The target is a Sphingomonadales protein annotated as an integron, possibly a single domain of it.

Target sequence: MLSLLLIGATPASSPVIIGKAGPDLDACLSVGEVGGFKDPAKSFLSVRAAPDTKAREIDRLKGGHWVVMCDDAKDGTWTGIVYAPGDSREMDCGTGSPVESERPYDGPCKSGWVSSKYIKIIAG

Starting minibinder sequence: QRLRRRIVYVLDENGEVVEKREFEGAKARFEALRAVEEYRKKGVEVLVYSEARGRYYRYLPDGRVEEL

Computed backbone of the complex, before any changes:
Amino acid sequence: MLSLLLIGATPASSPVIIGKAGPDLDACLSVGEVGGFKDPAKSFLSVRAAPDTKAREIDRLKGGHWVVMCDDAKDGTWTGIVYAPGDSREMDCGTGSPVESERPYDGPCKSGWVSSKYIKIIAG
Amino acid sequence: QRLRRRIVYVLDENGEVVEKREFEGAKARFEALRAVEEYRKKGVEVLVYSEARGRYYRYLPDGRVEEL
């Protein structure tokens, strides 16, 4: 008799979905600014491959970086973001106009998951 | 679809509109935000209308943002 034990798994990856507001609205409805750190000079916001503190860290953002807010998970405690790479605050990521249907983000910008605690909405 | 336009209303000390700037297209949201940042550095309050949200956003020189 062989019993398989389920081995706990770290989430591998969760795509950021765009277009959830429908085809008549921007693919992602809000822009946020990274911030709210206790020590801004020594702090960063981890960007993760999935909405989980144990998920692989794929990037780090300093305070003041702008992010497009596209998705949410775990009752809004995680935000799926799209953002310009490097120090750029903006580029055309394809999220400021409608898309025909919900889809995983596959455009030229970076995407990933961050704790919503460190994002302040600055535009709609 | 015309839901991408952002309209920046620049306010004087009395809350009167003294300048209006319009941004449209795929970058309109970010272009409006860059304008807002420059006005903030000058101590100037602005009001921005987002057609995508149908809402106004008030940007104060001290960095506060209010959705109206």
């Amino acid at each position: 008799m062989l019993s398989l034990l389920l081995i706990g798994a770290t989430p591998a990856s969760s795509p950021v979905i765009i277009g959830k507001a429908g085809p008549d609205l921007d693919a992602c409805l809000s822009v946020g600014e990274v911030g709210g750190f206790k020590d801004p000079a020594k702090s960063f916001l981890s960007v993760r491959a999935a909405p989980d503190t144990k998920a692989r860290e794929i990037d780090r953002l300093k305070g003041g970086h702008w992010v497009v807010m596209c998705d949410d998970a775990k009752d809004g405690t995680w935000t799926g973001i799209v953002y310009a790479p490097g120090d750029s605050r903006e580029m055309d990521c394809g999220t400021g106009s409608p898309v025909e249907s919900e889809r995983p983000y596959d455009g030229p910008c970076k995407s990933g998951w961050v704790s919503s605690k460190y994002i302040k909405i600055i535009a709609g | 679809q015309r839901l991408r336009r952002r309209i920046v209303y620049v306010l004087d000390e009395n809350g009167e509109v003294v300048e209006k700037r319009e941004f449209e297209g795929a970058k309109a949201r970010f272009e409006a935000l860059r304008a807002v940042e420059e006005y903030r550095k000058k101590g100037v309050e602005v009001l921005v209308y987002s057609e995508a949200r149908g809402r106004y956003y008030r940007y104060l020189p001290d960095g506060r943002v209010e959705e109206l």

All structures and binding outcomes here are computed predictions, with no experimental measurement behind them.

Trial 1 makes R6A + A52L + Y59F. Binder strand residue R6 forms a salt bridge with target D26 and hydrogen-bonds to the G124 backbone, loop residue A52 grazes target L25 and D26, and strand residue Y59 lies against target I122 and hydrogen-bonds to its backbone. With these edits in place, the binder is predicted to bind worse. No reliable pose emerges, so removing the charge and the hydroxyl is only a possible cause.

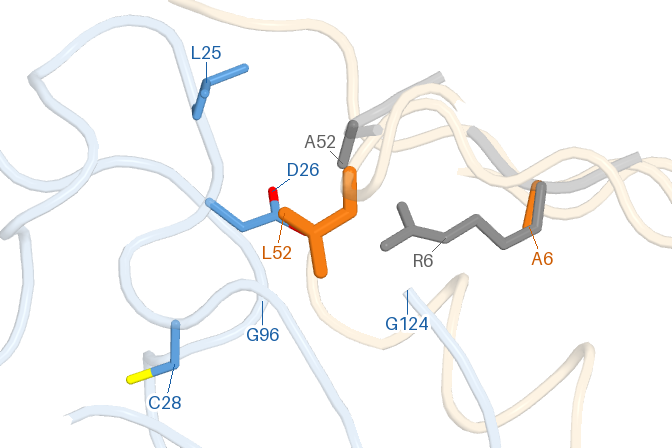
A52L and R6A near target L25, D26 and G124, overlaid on the starting pose, with old side chains gray, new ones orange and target residues blue. Only one of the repeated predictions is pictured each time, with dashes for its possible hydrogen bonds; the text counts only contacts that most of the models share.

Trial 2 applies R34G + E37D to the binder's helix, where R34 pairs with target E90 and E37 with target R89. Introducing them is expected to lower binding, and the pose is uncertain. Glycine removes one salt bridge and may loosen the helix, while the shorter aspartate may not reach its partner.

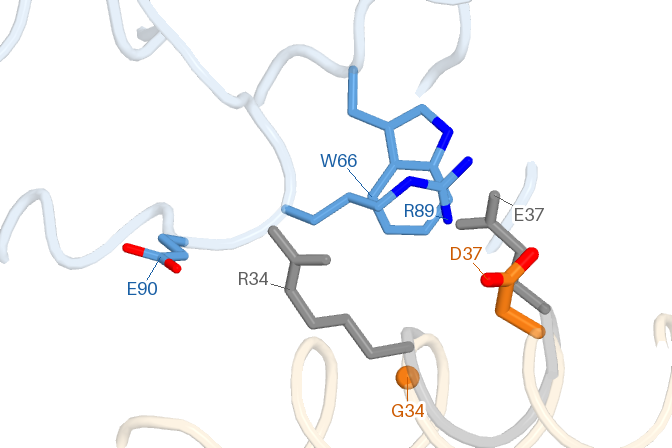
R34G and E37D with target W66, R89 and E90.

Trial 3 tests R29W + G63F. Binder R29, in the helix, pairs with target D26, hydrogen-bonds to the C28 and T95 backbones and rests on V31. The backbone of binder strand residue G63 hydrogen-bonds to target K120. Under these edits, modelled affinity moves downward, with no dependable placement. Tryptophan cannot supply arginine's charge, although phenylalanine might also strain a backbone suited to glycine.

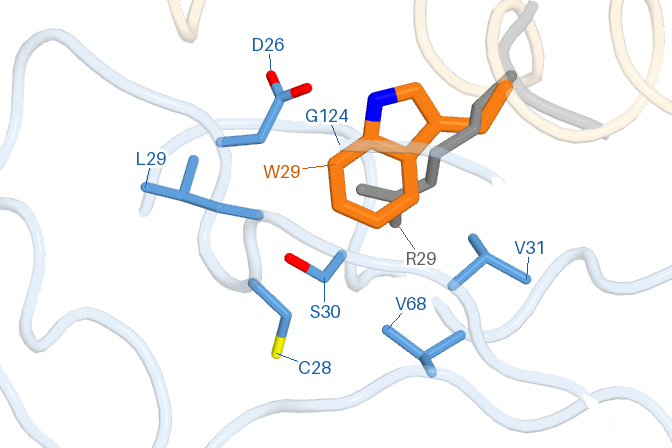
R29W with target D26, C28 and V31.

Trial 4 combines R29F + R53I. Besides the contacts of binder R29, this involves loop residue R53, which touches target L29 and G124 and hydrogen-bonds to S30 and the L29 backbone. Once the edits are made, the predicted interaction is undermined and the pose is unresolved. Neither hydrophobic side chain can donate hydrogen bonds, which may explain the loss.

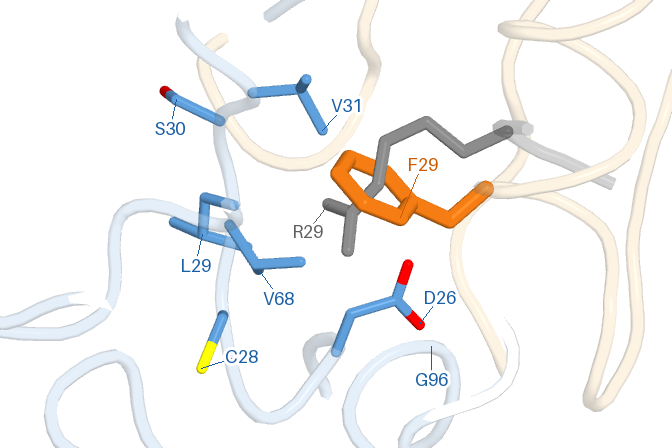
R29F with target D26, C28, L29 and V31.

Trial 5 introduces K27H + R29L + Y59F. Binder loop residue K27 lies against target D92, while R29 and Y59 engage target D26 and I122, respectively. The computed binding verdict is unfavorable, and no trustworthy pose results. The missing charge at binder position 29 is a recurring suspect, but the missing hydroxyl at 59 could also contribute.

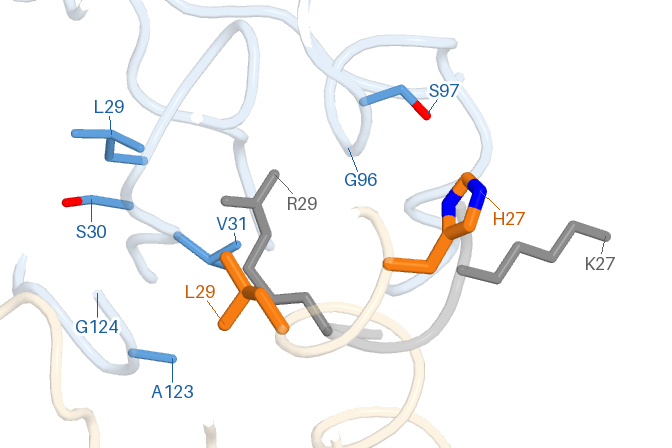
R29L and K27H with target V31, G96, S97 and G124.

Trial 6 makes R6I + A26K + E37A + A52G. Binder R6 and E37 form salt bridges with target D26 and R89, loop residue A26 brushes target D92 and G96, and A52 brushes target L25 and D26. The resulting binder is predicted to bind worse and cannot be placed reliably. Two charge pairs are removed together, so their separate costs are unknown.

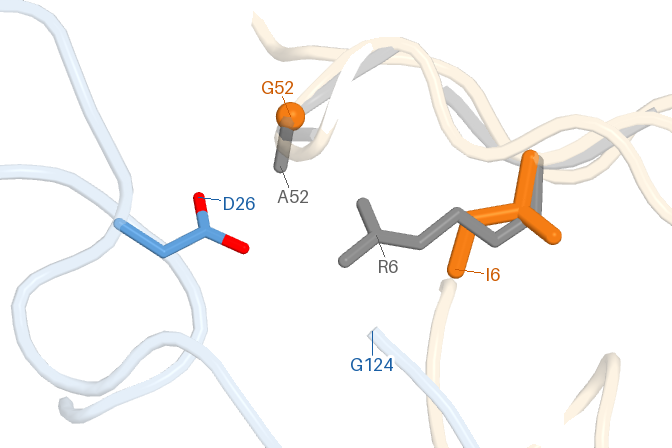
A52G and R6I near target D26 and G124, overlaid on the starting pose.

Trial 7 tests L3E + F30Y + L33M + S50P. Binder loop residue L3 touches target D24 and L25, and strand residue S50 hydrogen-bonds to the target G124 backbone. From the helix, F30 covers target V31, W66, V68 and E90, and L33 covers V31, W66, I122 and A123. Introducing these edits is expected to lower binding, with no settled pose. Proline may distort the strand, or the altered helix side chains may fit the hydrophobic patch less well.

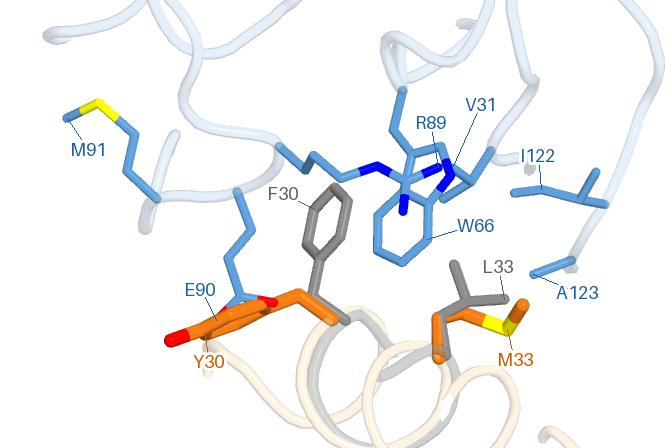
F30Y and L33M near target V31, W66 and I122, overlaid on the starting pose.

Trial 8 pairs L3Q + Y57Q. Binder L3 rests on target D24 and L25, and strand residue Y57 on target A123 and G124. Under this pair, predicted affinity falls and the placement is uncertain. Glutamine at 57 lacks the flat ring that plausibly suits these small target residues.

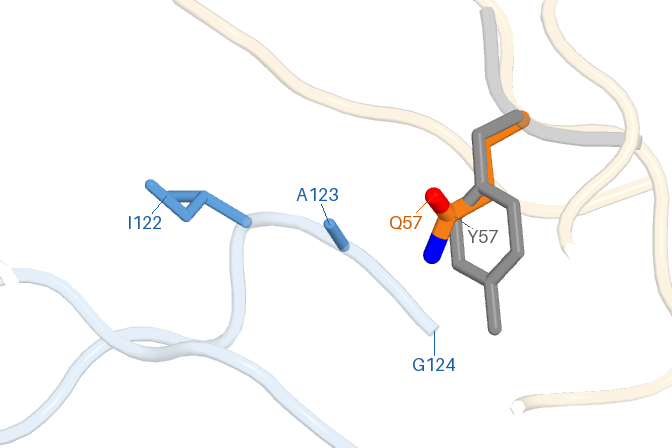
Y57Q near target I122, A123 and G124, overlaid on the starting pose.

Trial 9 combines L3E + A26P + K27L + Y57F. Binder L3 and Y57 have the contacts just described, A26 grazes target D92 and G96, and K27 lies against D92. Once these edits are made, the modelled interaction is strengthened, and this becomes the working design. Binder E3 makes no stable contact, P26 meets target D92, L27 covers M91 and D92, and F57 retains A123 and G124. Elsewhere, binder R29 adds a hydrogen bond to target T95, E37 reaches W66, and R34 approaches the like-charged R89. A stiffer, more hydrophobic loop may help, though no edit is isolated.

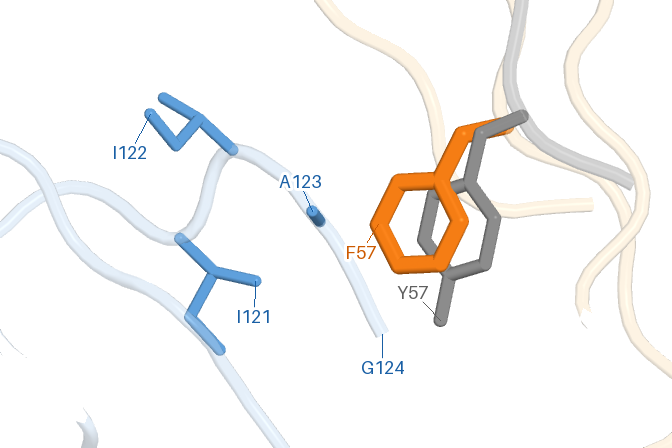
Y57F with target I121, I122, A123 and G124.

Trial 10 applies V17P + F30I. Binder loop residue V17 has no regular target contact, while F30 lies on target V31, W66 and E90. The predicted verdict is unfavorable. Binder P17 stays out of the interface and I30 only skims target M91. Binder P26 loses target D92, R29 loses its added bond to T95, and R34 moves away from R89. Reduced packing could be responsible, but so could the proline's effect on the fold.

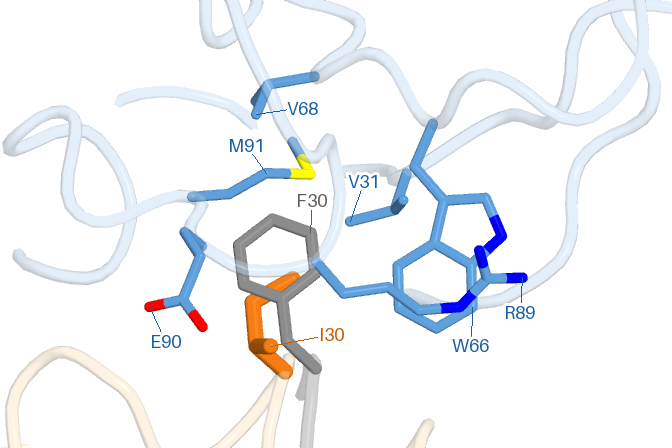
F30I with target V31, W66, E90 and M91.

Trial 11 makes R29H + R53E + R64E + V65A. Binder R29 pairs with target D26, and R53 contacts target S30 and G124. In a binder strand, R64 has no lasting contact and V65 touches target I122. With these edits, the binder is predicted to bind far worse and has no reliable pose. Histidine is usually uncharged, and the added glutamates probably suit this acidic target surface poorly.

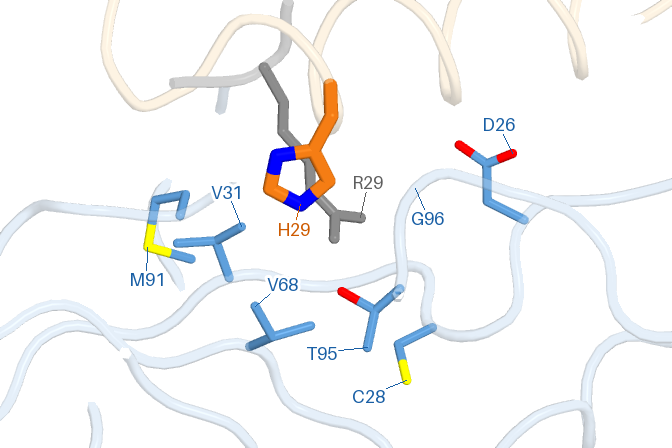
R29H with target D26, C28, V31 and T95.

Trial 12 tests F30W + E37Q. Binder F30 sits on target V31, W66 and E90, while E37 touches W66 and pairs with R89. Introducing the pair is expected to lower binding sharply, leaving the pose unresolved. Tryptophan may crowd the site, and glutamine keeps glutamate's length without the charge needed for a salt bridge.

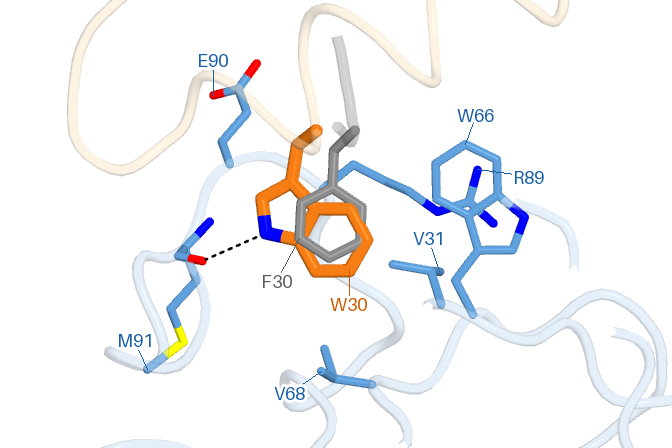
F30W with target V31, W66, R89 and E90.

Trial 13 introduces R29N + F57Y. Binder R29 holds target D26, C28, V31 and T95, and F57 covers target A123 and G124. Under these edits, computed affinity drops steeply, with no dependable placement. Tyrosine made the same contacts in the starting design, so the short, neutral asparagine is the likelier cause.

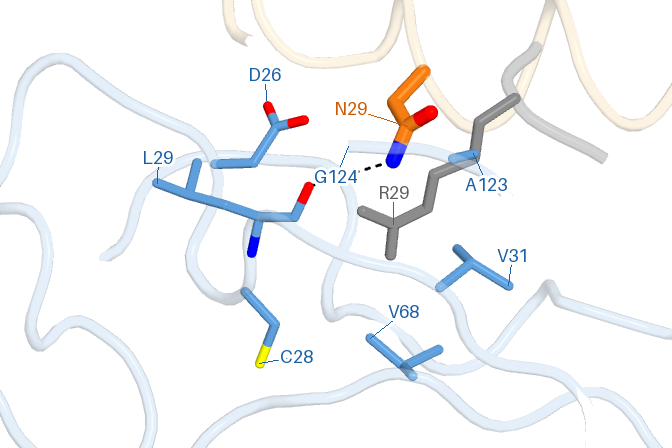
R29N with target D26, C28 and V31.

Trial 14 combines L27M + L33D + R34F. Binder L27 touches target M91 and D92, L33 sits among V31, W66, I122 and A123, and R34 lies against W66 and pairs with E90, close to R89. Once the edits are made, the predicted interaction is severely undermined and the pose is uncertain. Burying aspartate in a hydrophobic patch is probably costly, and phenylalanine also forfeits a salt bridge.

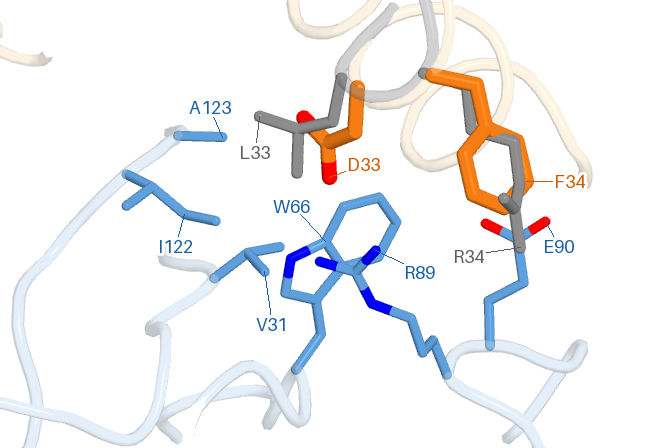
L33D and R34F near target V31, W66, E90 and I122, overlaid on the working design's pose.

Trial 15 makes F30L + L33F, exchanging two binder side chains that share target V31 and W66. The computed verdict is strongly unfavorable, with no trustworthy pose. Since the binder's composition is unchanged, shape seems to matter as well as hydrophobicity, and a ring may be too bulky at 33.

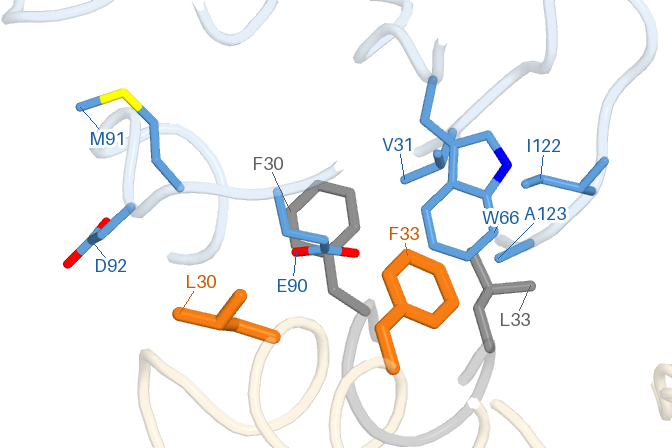
L33F and F30L with target V31, W66, M91 and I122.

Trial 16 applies R29K + S50N. Binder R29 engages target D26, C28, V31 and T95, while S50 now only grazes target G124. With these edits, the binder is predicted to bind better and becomes the working design. Binder K29 keeps those contacts except T95, N50 hydrogen-bonds to the target G124 backbone, and F30 regains V68. Binder R6 and R53 lose hydrogen bonds to target G124 and S30, respectively. Unlike the earlier replacements at 29, lysine retains a long, positive side chain, and asparagine may reach farther than serine. Either could supply the gain.

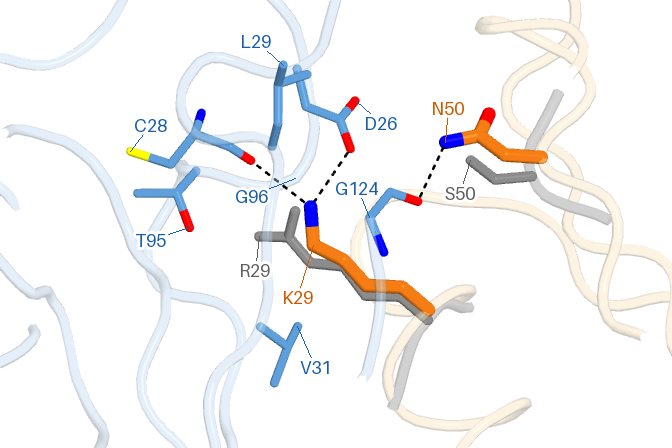
R29K and S50N with target D26, C28, V31 and G124.

Trial 17 tests F30I + A52G. Binder F30 covers target V31, W66 and V68, and A52 skims target L25. Introducing them is expected to raise binding, and both are carried forward. Binder I30 settles on target M91 and G52 makes no steady contact. Binder R4 gains a hydrogen bond to target S97 and R34 rests against R89, while R6 loses its salt bridge to D26 and P26 loses D92. These contacts do not clearly explain the gain. The contrast with trial 10 suggests that the effect of F30I depends on the accompanying edits.

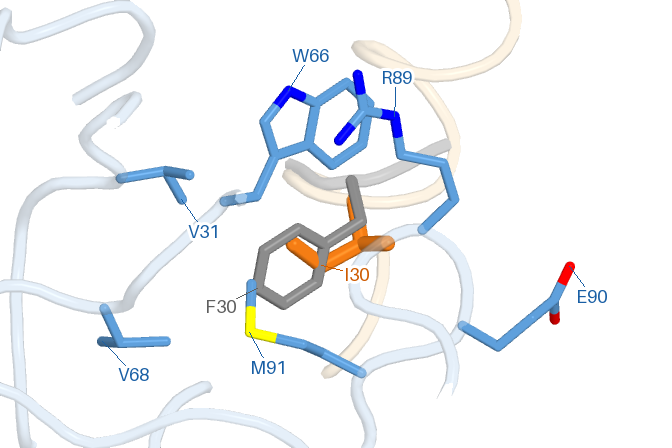
F30I with target V31, W66, V68 and M91.

Trial 18 combines R6Q + E19D + G52L. In the working design's model, binder R6 hydrogen-bonds to the target G124 backbone, while strand residue E19 and loop residue G52 have no stable contact. Under these edits, predicted affinity moves upward, and all are retained. Binder Q6 and D19 make no steady contact, but L52 packs against target L25. Binder R4 gives up target S97, pairs with D26 and touches P98, while K29 reaches G124. The new leucine contact may help, and R4 may take over the former role of R6, which could explain why leucine at 52 without arginine at 6 fares differently here than in trial 1.

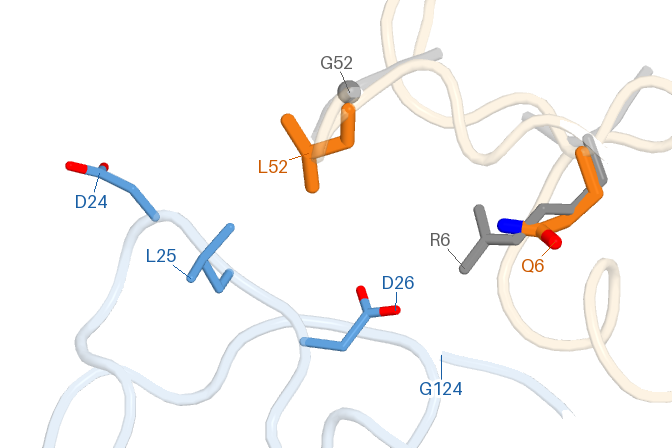
G52L and R6Q with target D24, L25, D26 and G124.

The design from trial 18 is the best overall, with a confidently modelled interface and far better predicted binding than the start. It carries L3E + R6Q + E19D + A26P + K27L + R29K + F30I + S50N + A52L + Y57F.

Final sequence: QRERRQIVYVLDENGEVVDKREFEGPLAKIEALRAVEEYRKKGVEVLVYNELRGRYFRYLPDGRVEEL

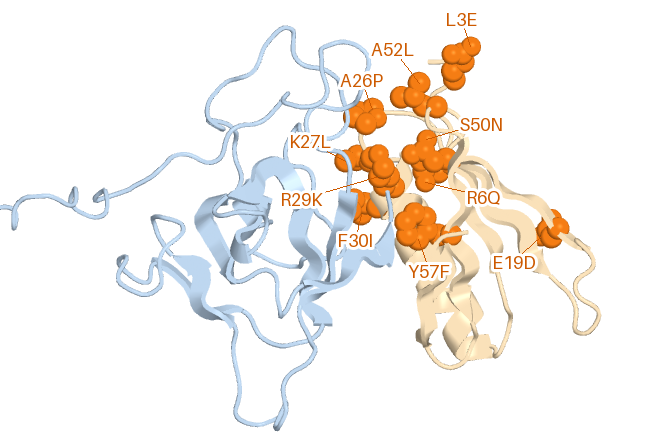
The final complex, with the target pale blue, the binder pale orange and side chains that differ from the start shown as orange spheres.

For this target, the predictions favor a helix with a hydrophobic center and charged flanks, although the combined edits make individual preferences inferences. Binder L33 covers target V31, W66, I122 and A123, beside isoleucine or, depending on context, phenylalanine at 30. Binder position 29 favors lysine or arginine facing target D26, supported by R4. Binder R34 and E37 complement target E90 and R89.

Around target I121 to G124, the models favor an aromatic ring at binder position 57, packing from V65, and hydrogen bonds to the target backbone from N50 and Y59. At the edges, binder P26, L27, L52 and R53 rest on target G96, D92, L25 and L29, respectively, while binder positions 3 and 6 can give up their original contacts. The predictions argue against losing the positive charge at 29 or 34, shortening or neutralizing E37, removing the hydroxyl of Y59, enlarging F30, and placing a charge or a bulky ring at 33.